# Mutating an antibody against HigB1

The target is the probable endoribonuclease HigB1 from Mycobacterium tuberculosis.

Target sequence: MPPPDPAAMGTWKFFRASVDGRPVFKKEFDKLPDQARAALIVLMQRYLVGDLAAGSIKPIRGDILELRWHEANNHFRVLFFRWGQHPVALTAFYKNQQKTPKTKIETALDRQKIWKRAFGDTPPI

Starting antibody Fv, numbered sequentially along each chain: VH: QVQLVQSGAEVKKPGASVKVSCKASGYTFTDYLINWMRQAPGQGLEWMGWILPRKGRTKYADKFQGRVTFTLDTSISTAYMELSRLRSDDTAVYYCARLNIKTPFYLDYWGQGTLVTVSS VL: DVVMTQSPLSLPVTLGQPASISCRSSQSEDEFLIEFFLHWYLQKPGQSPQLLIYKVSNRFSGVPDRFSGSGSGTDFTLKISRVEAEDVGVYYCMQNLNGVSTFGQGTKLEIK

Structure prediction before any mutation:
Amino acid sequence: MPPPDPAAMGTWKFFRASVDGRPVFKKEFDKLPDQARAALIVLMQRYLVGDLAAGSIKPIRGDILELRWHEANNHFRVLFFRWGQHPVALTAFYKNQQKTPKTKIETALDRQKIWKRAFGDTPPI
Amino acid sequence: QVQLVQSGAEVKKPGASVKVSCKASGYTFTDYLINWMRQAPGQGLEWMGWILPRKGRTKYADKFQGRVTFTLDTSISTAYMELSRLRSDDTAVYYCARLNIKTPFYLDYWGQGTLVTVSS
Amino acid sequence: DVVMTQSPLSLPVTLGQPASISCRSSQSEDEFLIEFFLHWYLQKPGQSPQLLIYKVSNRFSGVPDRFSGSGSGTDFTLKISRVEAEDVGVYYCMQNLNGVSTFGQGTKLEIK
Repeated sequence: MPPPDPAAMGTWKFFRASVDGRPVFKKEFDKLPDQARAALIVLMQRYLVGDLAAGSIKPIRGDILELRWHEANNHFRVLFFRWGQHPVALTAFYKNQQKTPKTKIETALDRQKIWKRAFGDTPPI
Repeated sequence: QVQLVQSGAEVKKPGASVKVSCKASGYTFTDYLINWMRQAPGQGLEWMGWILPRKGRTKYADKFQGRVTFTLDTSISTAYMELSRLRSDDTAVYYCARLNIKTPFYLDYWGQGTLVTVSS
Repeated sequence: DVVMTQSPLSLPVTLGQPASISCRSSQSEDEFLIEFFLHWYLQKPGQSPQLLIYKVSNRFSGVPDRFSGSGSGTDFTLKISRVEAEDVGVYYCMQNLNGVSTFGQGTKLEIK
């Protein structure tokens, strides 16, 4: 018997509060340095193809996951959740220590609720 | 030196299957995706999908879903593409190429191509 | 489904003159990502495609500085400042966002 096929690959979605809403995630992401943006984008694509190194993703709270990159003491993070096969990037930020601030976690949880209200609990078929 | 060497040209009848091989050398085979493209005579490049050699995970372009299968033999650093239920419009040069996933994402080395001719 | 549209499809050029090829992505959402995954390839006659420009504007190893790329959003351009005989071939833009690679139709550059 051949091995089971892997789950279908999704695409990254980026937080906005409604279908025609402002690009909230993009605005936060654009504040990061060029090097961090490039690194996080590569990690996002590696996530989709299923080839991320250990430690690049960390569960945070509930369904919220953290995509991680750092240079020296500068830590760069994307909080996201799985919406069916699609990862939804909720917030991006810099911190100068490893621990994720409670306020960022609460923002991600709130944005997850807003996303589900606007776009549904699961993606359309 | 990075090199991808493909199997030789094939002539097939409609309804048959073809299996093209792509042998990689000069790098760690399991560290890069292998992508498959084709190019019909006088036409542009068309992406067919990829396989991740480390895990065997695949992605197929929607057009080829259900007709194409990518497989591996990691012991000889070789990827395979099998296309079934061939039609005359499957006549093309088929390419394998390595996807660099370390930074940035691009196809950096290509095989020499394999002409597959489908005729009655 | 993303479509990459190149213009022109046929480009006859006099040796030593400049050439310009445009490429547009139909990707309407998250266009800010496209610049990370927009690349140009050259397929010389009888050869496999080769990487020319990556991430919009970066020349791949060994590519002469007469080649340059630019663009943002959904619109991108490849320029050759002075065309040489060895530049003949078909030029493709390509977007490989979200694990899916999409090629433009190709632009055939010929010496007239």

All structures and binding effects here are computed, not measured, and may be mistaken.

1. Q: Thinking about heavy Trp50Phe for the binder. Worth it? A: Probably not; binding is predicted to fall. In the starting design, our first reference, this CDR-H2 tryptophan rests against target Met9 and Val49. Phenylalanine keeps only Val49, and heavy Lys59 also loses Met9. The smaller ring seems unable to span both hydrophobic side chains, so tryptophan stays.

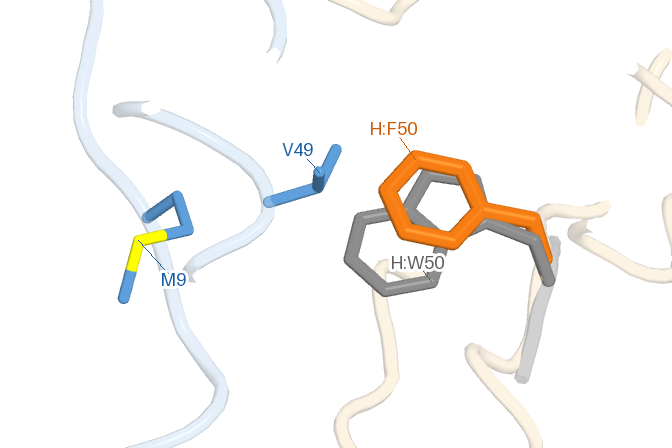
Heavy Trp50Phe, with the old side chain in gray, the new one in orange, and target Met9 and Val49 in blue. These views use one predicted model apiece and draw its polar contacts as dashes; the text follows the consensus of the predictions, so the two can differ.

2. Q: Should I expect light Asp30Met to boost binding? A: No, expect a decline. The CDR-L1 aspartate lies against target Phe14, and methionine reaches Trp12 as well. Elsewhere, though, heavy Lys59 loses target Met9 and heavy Ile101 loses target Asp51, while heavy Arg54 comes near the similarly positive target Arg46. Those costs may outweigh the added hydrophobic contact, and the mutation is dropped.

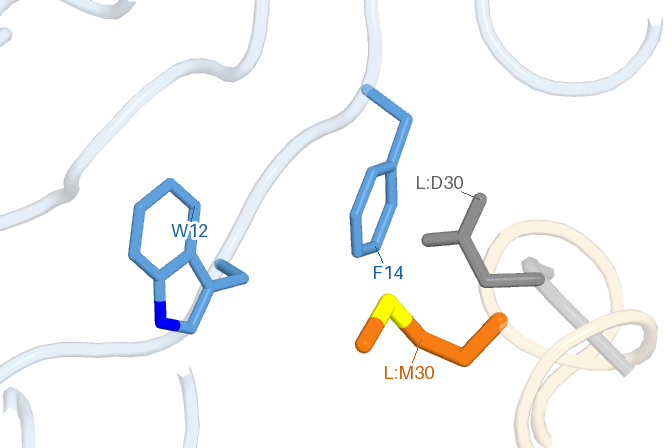
Light Asp30Met beside target Trp12 and Phe14.

3. Q: Is heavy Trp50Leu favourable or unfavourable for binding? A: Unfavourable, by prediction. Leucine holds target Met9 but gives up Val49, the reverse of phenylalanine. The antibody also shifts on the target, and heavy Phe105 comes away from target Gln45 and Arg46. Being hydrophobic is apparently not enough at position 50 without the breadth of tryptophan. The reference stands.

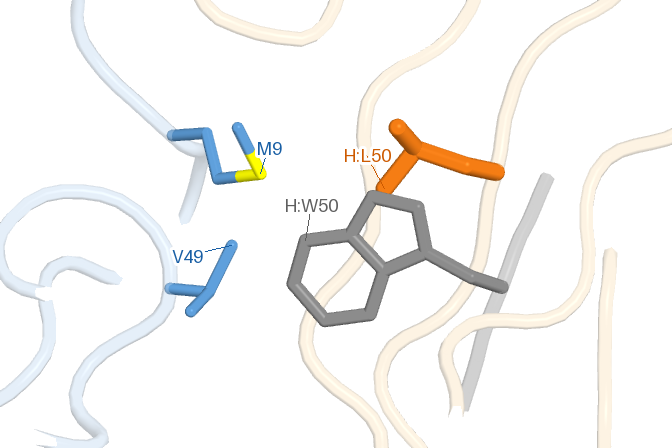
Heavy Trp50Leu with target Met9 and Val49.

4. Q: Is heavy Lys102Ile worth making? A: Probably not; weaker binding is predicted. This CDR-H3 lysine has no stable partner on the target, and isoleucine only grazes target Val42. Meanwhile, heavy Leu33, Lys59 and Ile101 lose their respective contacts with target Val49, Met9 and Asp51. A branched, oily residue may unsettle the loop while offering little in return. Lysine stays.

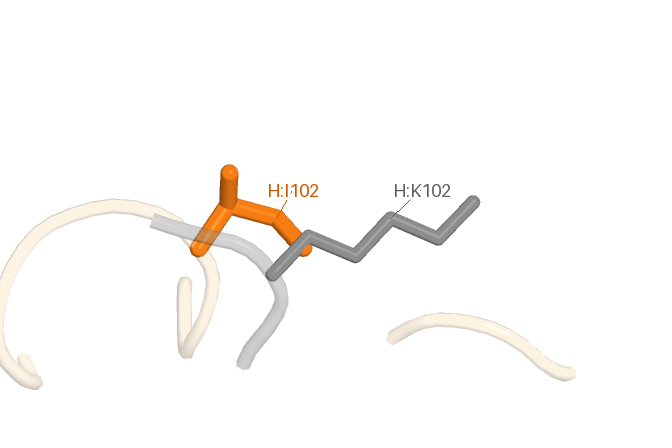
Heavy Lys102Ile, with no target residue near enough to draw.

5. Q: Should I expect light Phe36Tyr to strengthen binding? A: Yes, a boost is predicted. Both rings sit against Ala38 and Ile41 on a target helix, so the contacts do not explain the gain. Tyrosine preserves the aromatic packing of this CDR-L1 position and adds a hydroxyl, which might suit a partly exposed site. This design becomes the reference.

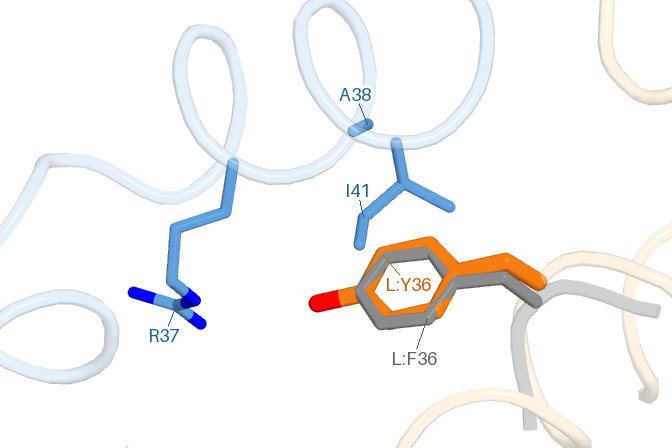
Light Phe36Tyr near target Arg37, Ala38 and Ile41.

6. Q: Is heavy Phe105Ile favourable or unfavourable? A: It is predicted to be unfavourable. The CDR-H3 phenylalanine lies across target Gln45, Arg46 and Val49, whereas isoleucine meets only Val42. The salt bridge from heavy Arg54 to target Asp51 also breaks, and light Phe32 leaves target Phe14 and Phe29. These wider losses may matter as much as the missing ring. The reference is unchanged.

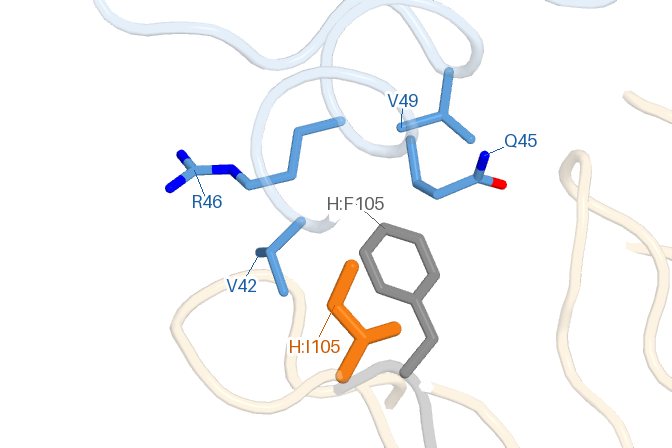
Heavy Phe105Ile among target Val42, Gln45, Arg46 and Val49.

7. Q: How about heavy Ile101Thr, is it worth it? A: Probably, yes. A slight gain in binding is predicted. Isoleucine in CDR-H3 presses a nonpolar side chain against the charged target Asp51, while threonine forms a hydrogen bond with it. A polar partner plausibly suits the aspartate better, even though heavy Leu52 loses touch with it. Threonine joins light Tyr36 in the reference.

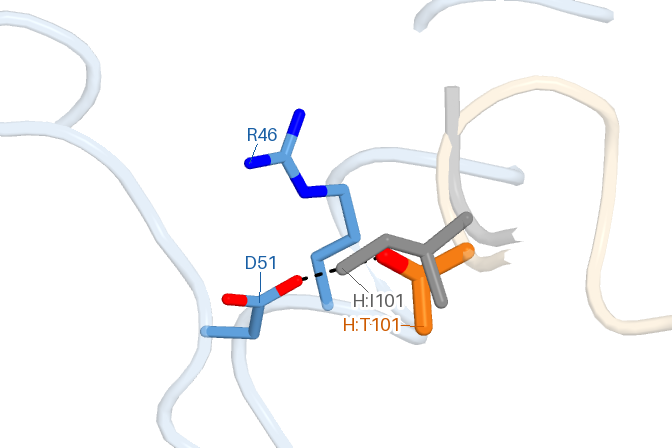
Heavy Ile101Thr beside target Arg46 and Asp51.

8. Q: Should light Asn98Gln boost binding? A: No, expect essentially no change. The CDR-L3 asparagine contacts target Thr11 and Leu48, and its backbone hydrogen-bonds to target Gln45. The longer glutamine keeps all this, reaches target Trp12 and bonds to that residue's backbone. Holding a more flexible side chain in place may cancel the benefit. The reference keeps asparagine.

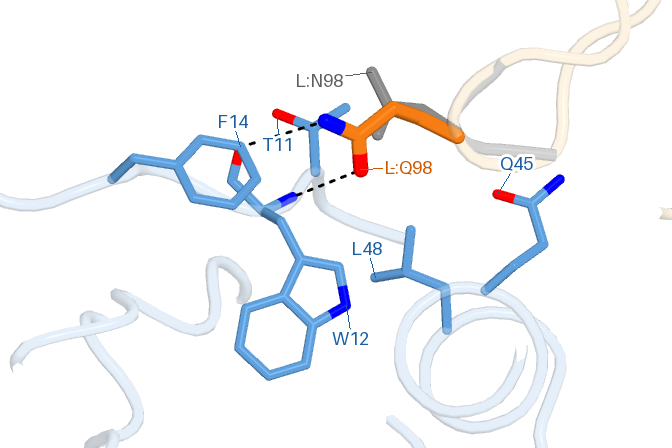
Light Asn98Gln with target Thr11, Trp12, Phe14, Gln45 and Leu48.

9. Q: With heavy Thr101 in place, is heavy Phe105Ile favourable or unfavourable? A: Neither; the prediction is about neutral. Isoleucine again gives up target Gln45, Arg46 and Val49, and merely brushes Val42. Heavy Thr101 loses its hydrogen bond to target Asp51, but heavy Leu52 and Arg54 settle against that residue. The salt bridge and light Phe32 contacts are not lost this time, which may explain the milder result. Phenylalanine stays.

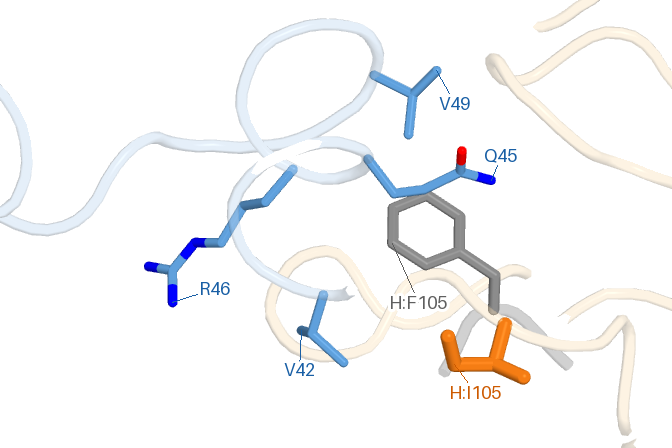
Heavy Phe105Ile alongside target Val42, Gln45, Arg46 and Val49.

10. Q: Would light Asn96Gln be worthwhile? A: Not for binding; no real change is expected. This CDR-L3 asparagine hydrogen-bonds to target Gln45 through both backbone and side chain, while glutamine makes no lasting target contact. Nearby light Asn98 picks up a hydrogen bond to Gln45, perhaps compensating, although the heavy Arg54 salt bridge is also lost. The mutation is left out.

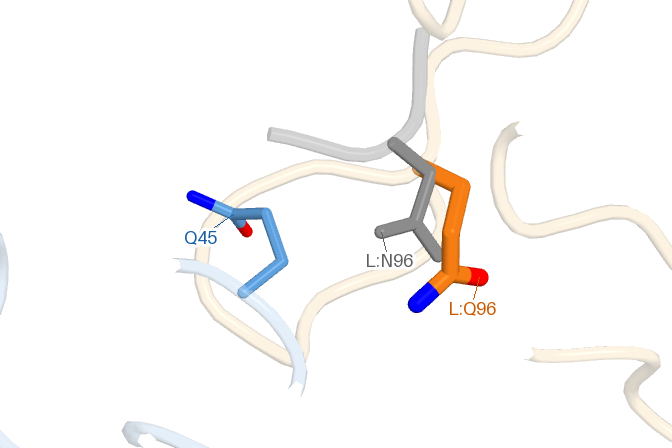
Light Asn96Gln near target Gln45.

11. Q: Can I expect tighter binding from light Gly99Ala? A: No, a decline is predicted. Glycine in CDR-L3 sits just within reach of target Met9, Gln45 and Val49, and alanine skims only the last two. Heavy Trp50 loses Met9, heavy Phe105 loses Val49, and heavy Thr101 loses its bond to target Asp51. The added methyl may crowd its neighbours or alter the loop's shape. Glycine is kept.

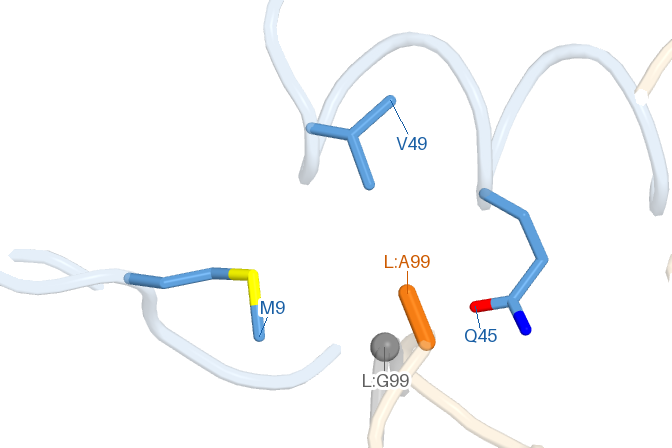
Light Gly99Ala with target Met9, Gln45 and Val49.

12. Q: Does heavy Trp50Tyr count as favourable or unfavourable? A: Unfavourable, as modelled. Like phenylalanine, tyrosine retains target Val49 and loses Met9. Its CDR-H2 neighbours suffer too: heavy Arg54 loses its salt bridge to target Asp51, and heavy Lys55 its hydrogen bond to the target Gly50 backbone. Each of the three smaller replacements covers only part of tryptophan's patch, a likely reason they fall short. The reference holds.

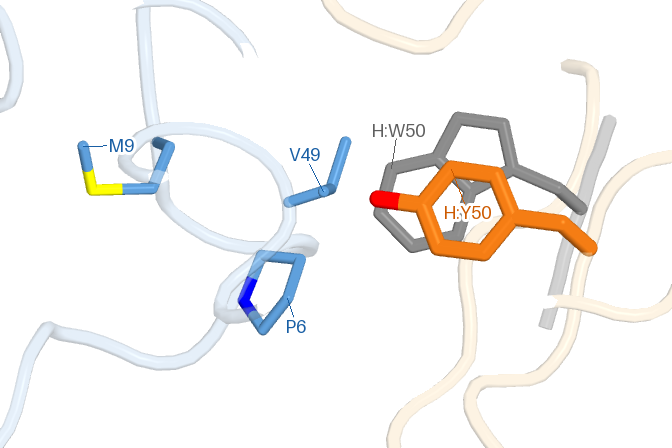
Heavy Trp50Tyr beside target Pro6, Met9 and Val49.

13. Q: Thinking about heavy Phe105Leu. Worth it? A: Not for binding, which is predicted to stay about level. Leucine trades target Gln45, Arg46 and Val49 for Val42 on the same helix. Heavy Arg57 also takes over from heavy Lys55 in bonding to the target Gly50 backbone. The ring appears replaceable in this background, but with nothing gained, it remains in the reference.

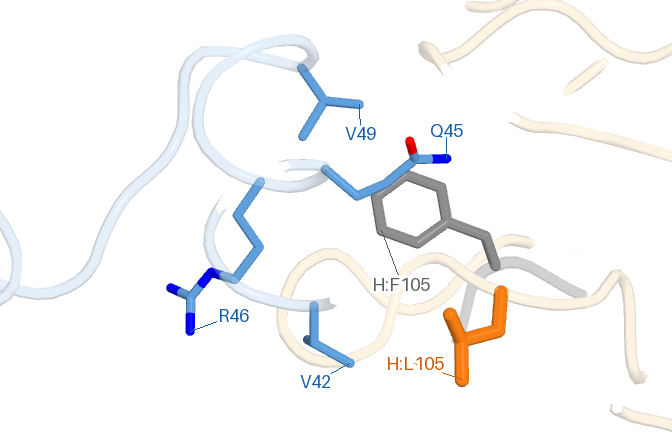
Heavy Phe105Leu among target Val42, Gln45, Arg46 and Val49.

14. Q: Should I expect heavy Arg54Lys to improve binding? A: No, expect about the same. Either residue forms a salt bridge from CDR-H2 to target Asp51, suggesting that the positive charge matters more than the group carrying it. Added contacts from heavy Leu33 and Leu52 to that aspartate bring no clear benefit. Arginine stays.

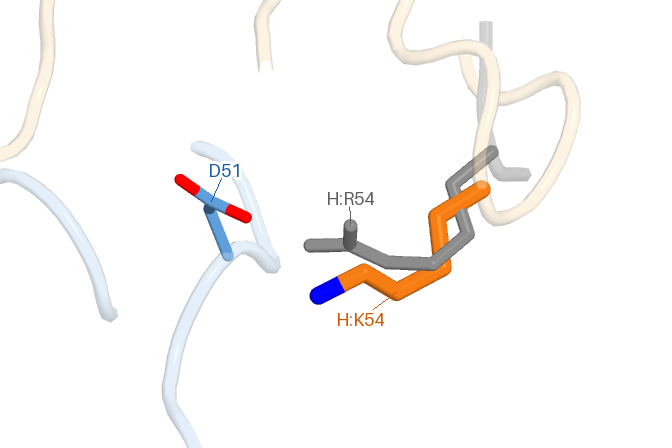
Heavy Arg54Lys next to target Asp51.

15. Q: Is light Tyr36Phe favourable or unfavourable for binding? A: The prediction is unfavourable. Restoring the starting residue leaves the ring against target Ala38 and Ile41, and heavy Leu52 regains target Asp51. Again the contacts give no reason for the difference, but the result agrees with design 5: the hydroxyl is preferred with either residue tried at heavy 101. Tyrosine is retained.

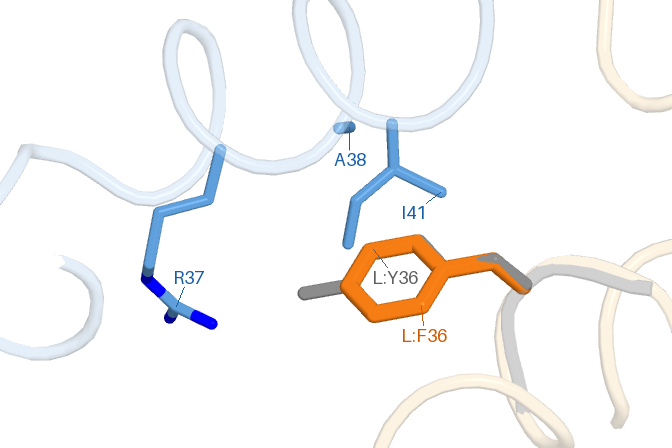
Light Tyr36Phe near target Arg37, Ala38 and Ile41.

16. Q: Is light Phe32Trp worth a try? A: Probably, yes; binding is predicted to improve slightly. The CDR-L1 phenylalanine nestles against target Phe14, Lys26 and Phe29. Tryptophan keeps these and extends to target Ile41, while heavy Leu33 gains target Asp51. The larger ring seems to fill this mostly hydrophobic patch more completely. This design is the new reference.

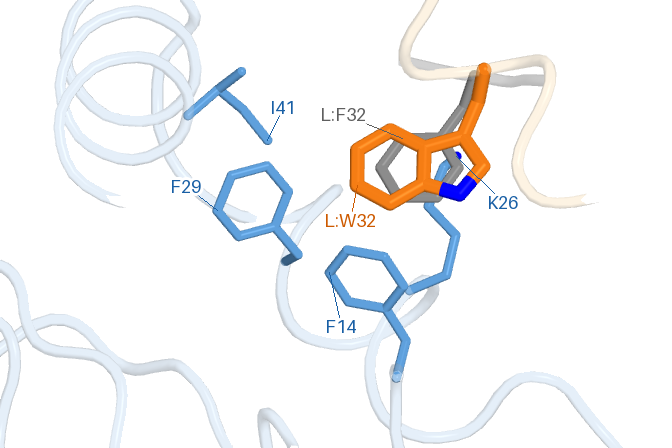
Light Phe32Trp with target Phe14, Lys26, Phe29 and Ile41.

17. Q: Should I expect a boost from light Asn98His? A: No, little change is predicted. In the current reference, asparagine bonds to target Gln45 through its side chain as well as its backbone. Histidine drops the side-chain bond, keeps the backbone bond and the contacts with target Thr11 and Leu48, and adds Trp12. It looks like an even trade, and asparagine stays.

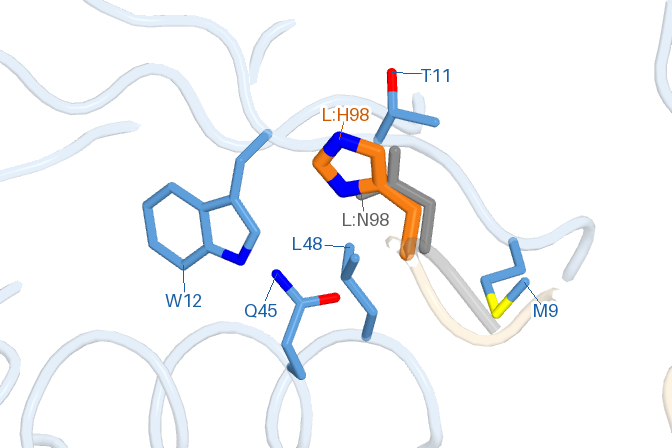
Light Asn98His beside target Met9, Thr11, Trp12, Gln45 and Leu48.

18. Q: Would light Asn98Lys be favourable or unfavourable? A: Unfavourable, according to the prediction. Lysine also keeps target Thr11, Leu48 and the backbone bond to Gln45, but loses the side-chain bond without gaining Trp12. Heavy Leu33, Trp50 and Thr101 lose target Val49, Met9 and Arg46 respectively, and new heavy-chain contacts with target Asp5 apparently cannot make up for it. A long, charged residue may fit poorly here, and it is not adopted.

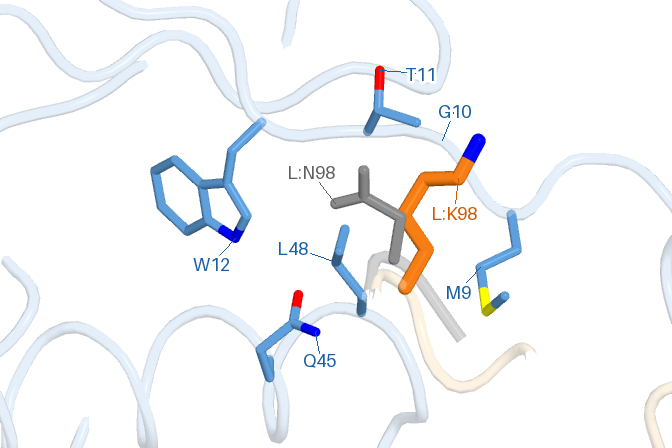
Light Asn98Lys with target Met9, Gly10, Thr11, Trp12, Gln45 and Leu48.

The best overall is design 16, carrying light Phe36Tyr + heavy Ile101Thr + light Phe32Trp. It is predicted to bind far better than the start, and its interface is modelled with confidence.

Final sequence: VH: QVQLVQSGAEVKKPGASVKVSCKASGYTFTDYLINWMRQAPGQGLEWMGWILPRKGRTKYADKFQGRVTFTLDTSISTAYMELSRLRSDDTAVYYCARLNTKTPFYLDYWGQGTLVTVSS VL: DVVMTQSPLSLPVTLGQPASISCRSSQSEDEWLIEYFLHWYLQKPGQSPQLLIYKVSNRFSGVPDRFSGSGSGTDFTLKISRVEAEDVGVYYCMQNLNGVSTFGQGTKLEIK

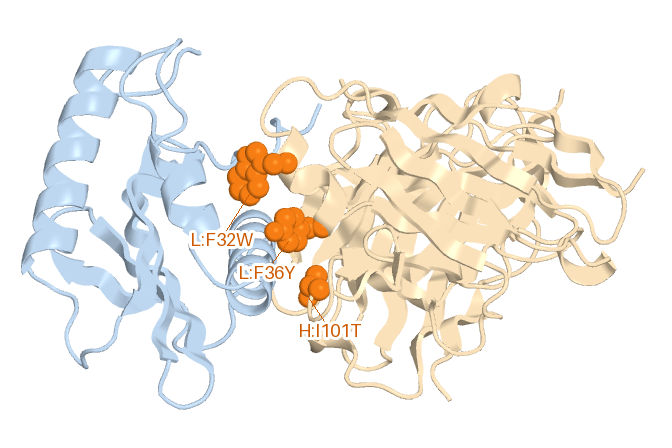
The whole final complex, with the target in pale blue, the binder in pale orange and the mutated side chains as orange spheres.

So what does HigB1 want from a binder? On the light chain, the predictions favour large aromatics in CDR-L1: tryptophan at 32 against target Phe14, Lys26, Phe29 and Ile41, and tyrosine at 36 against target Ala38 and Ile41. Light Leu33 and Phe37, never mutated here, complete that hydrophobic surface. Near target Gln45, light 98 accepts asparagine, glutamine or histidine, and light 99 does better as glycine than as alanine.

On the heavy chain, they favour tryptophan at 50 to bridge target Met9 and Val49. Target Asp51 is well served by a positive residue at heavy 54, either arginine or lysine, and a small hydrogen-bonding threonine at heavy 101. Heavy Phe105 covers target Gln45, Arg46 and Val49, and the aliphatic replacements at best match it.

The predictions argue against shrinking heavy Trp50, placing lysine at light 98, or swapping light Asp30 for methionine or heavy Lys102 for isoleucine. A new contact alone is a poor guide: three mutations reach target Trp12, and none improves predicted binding.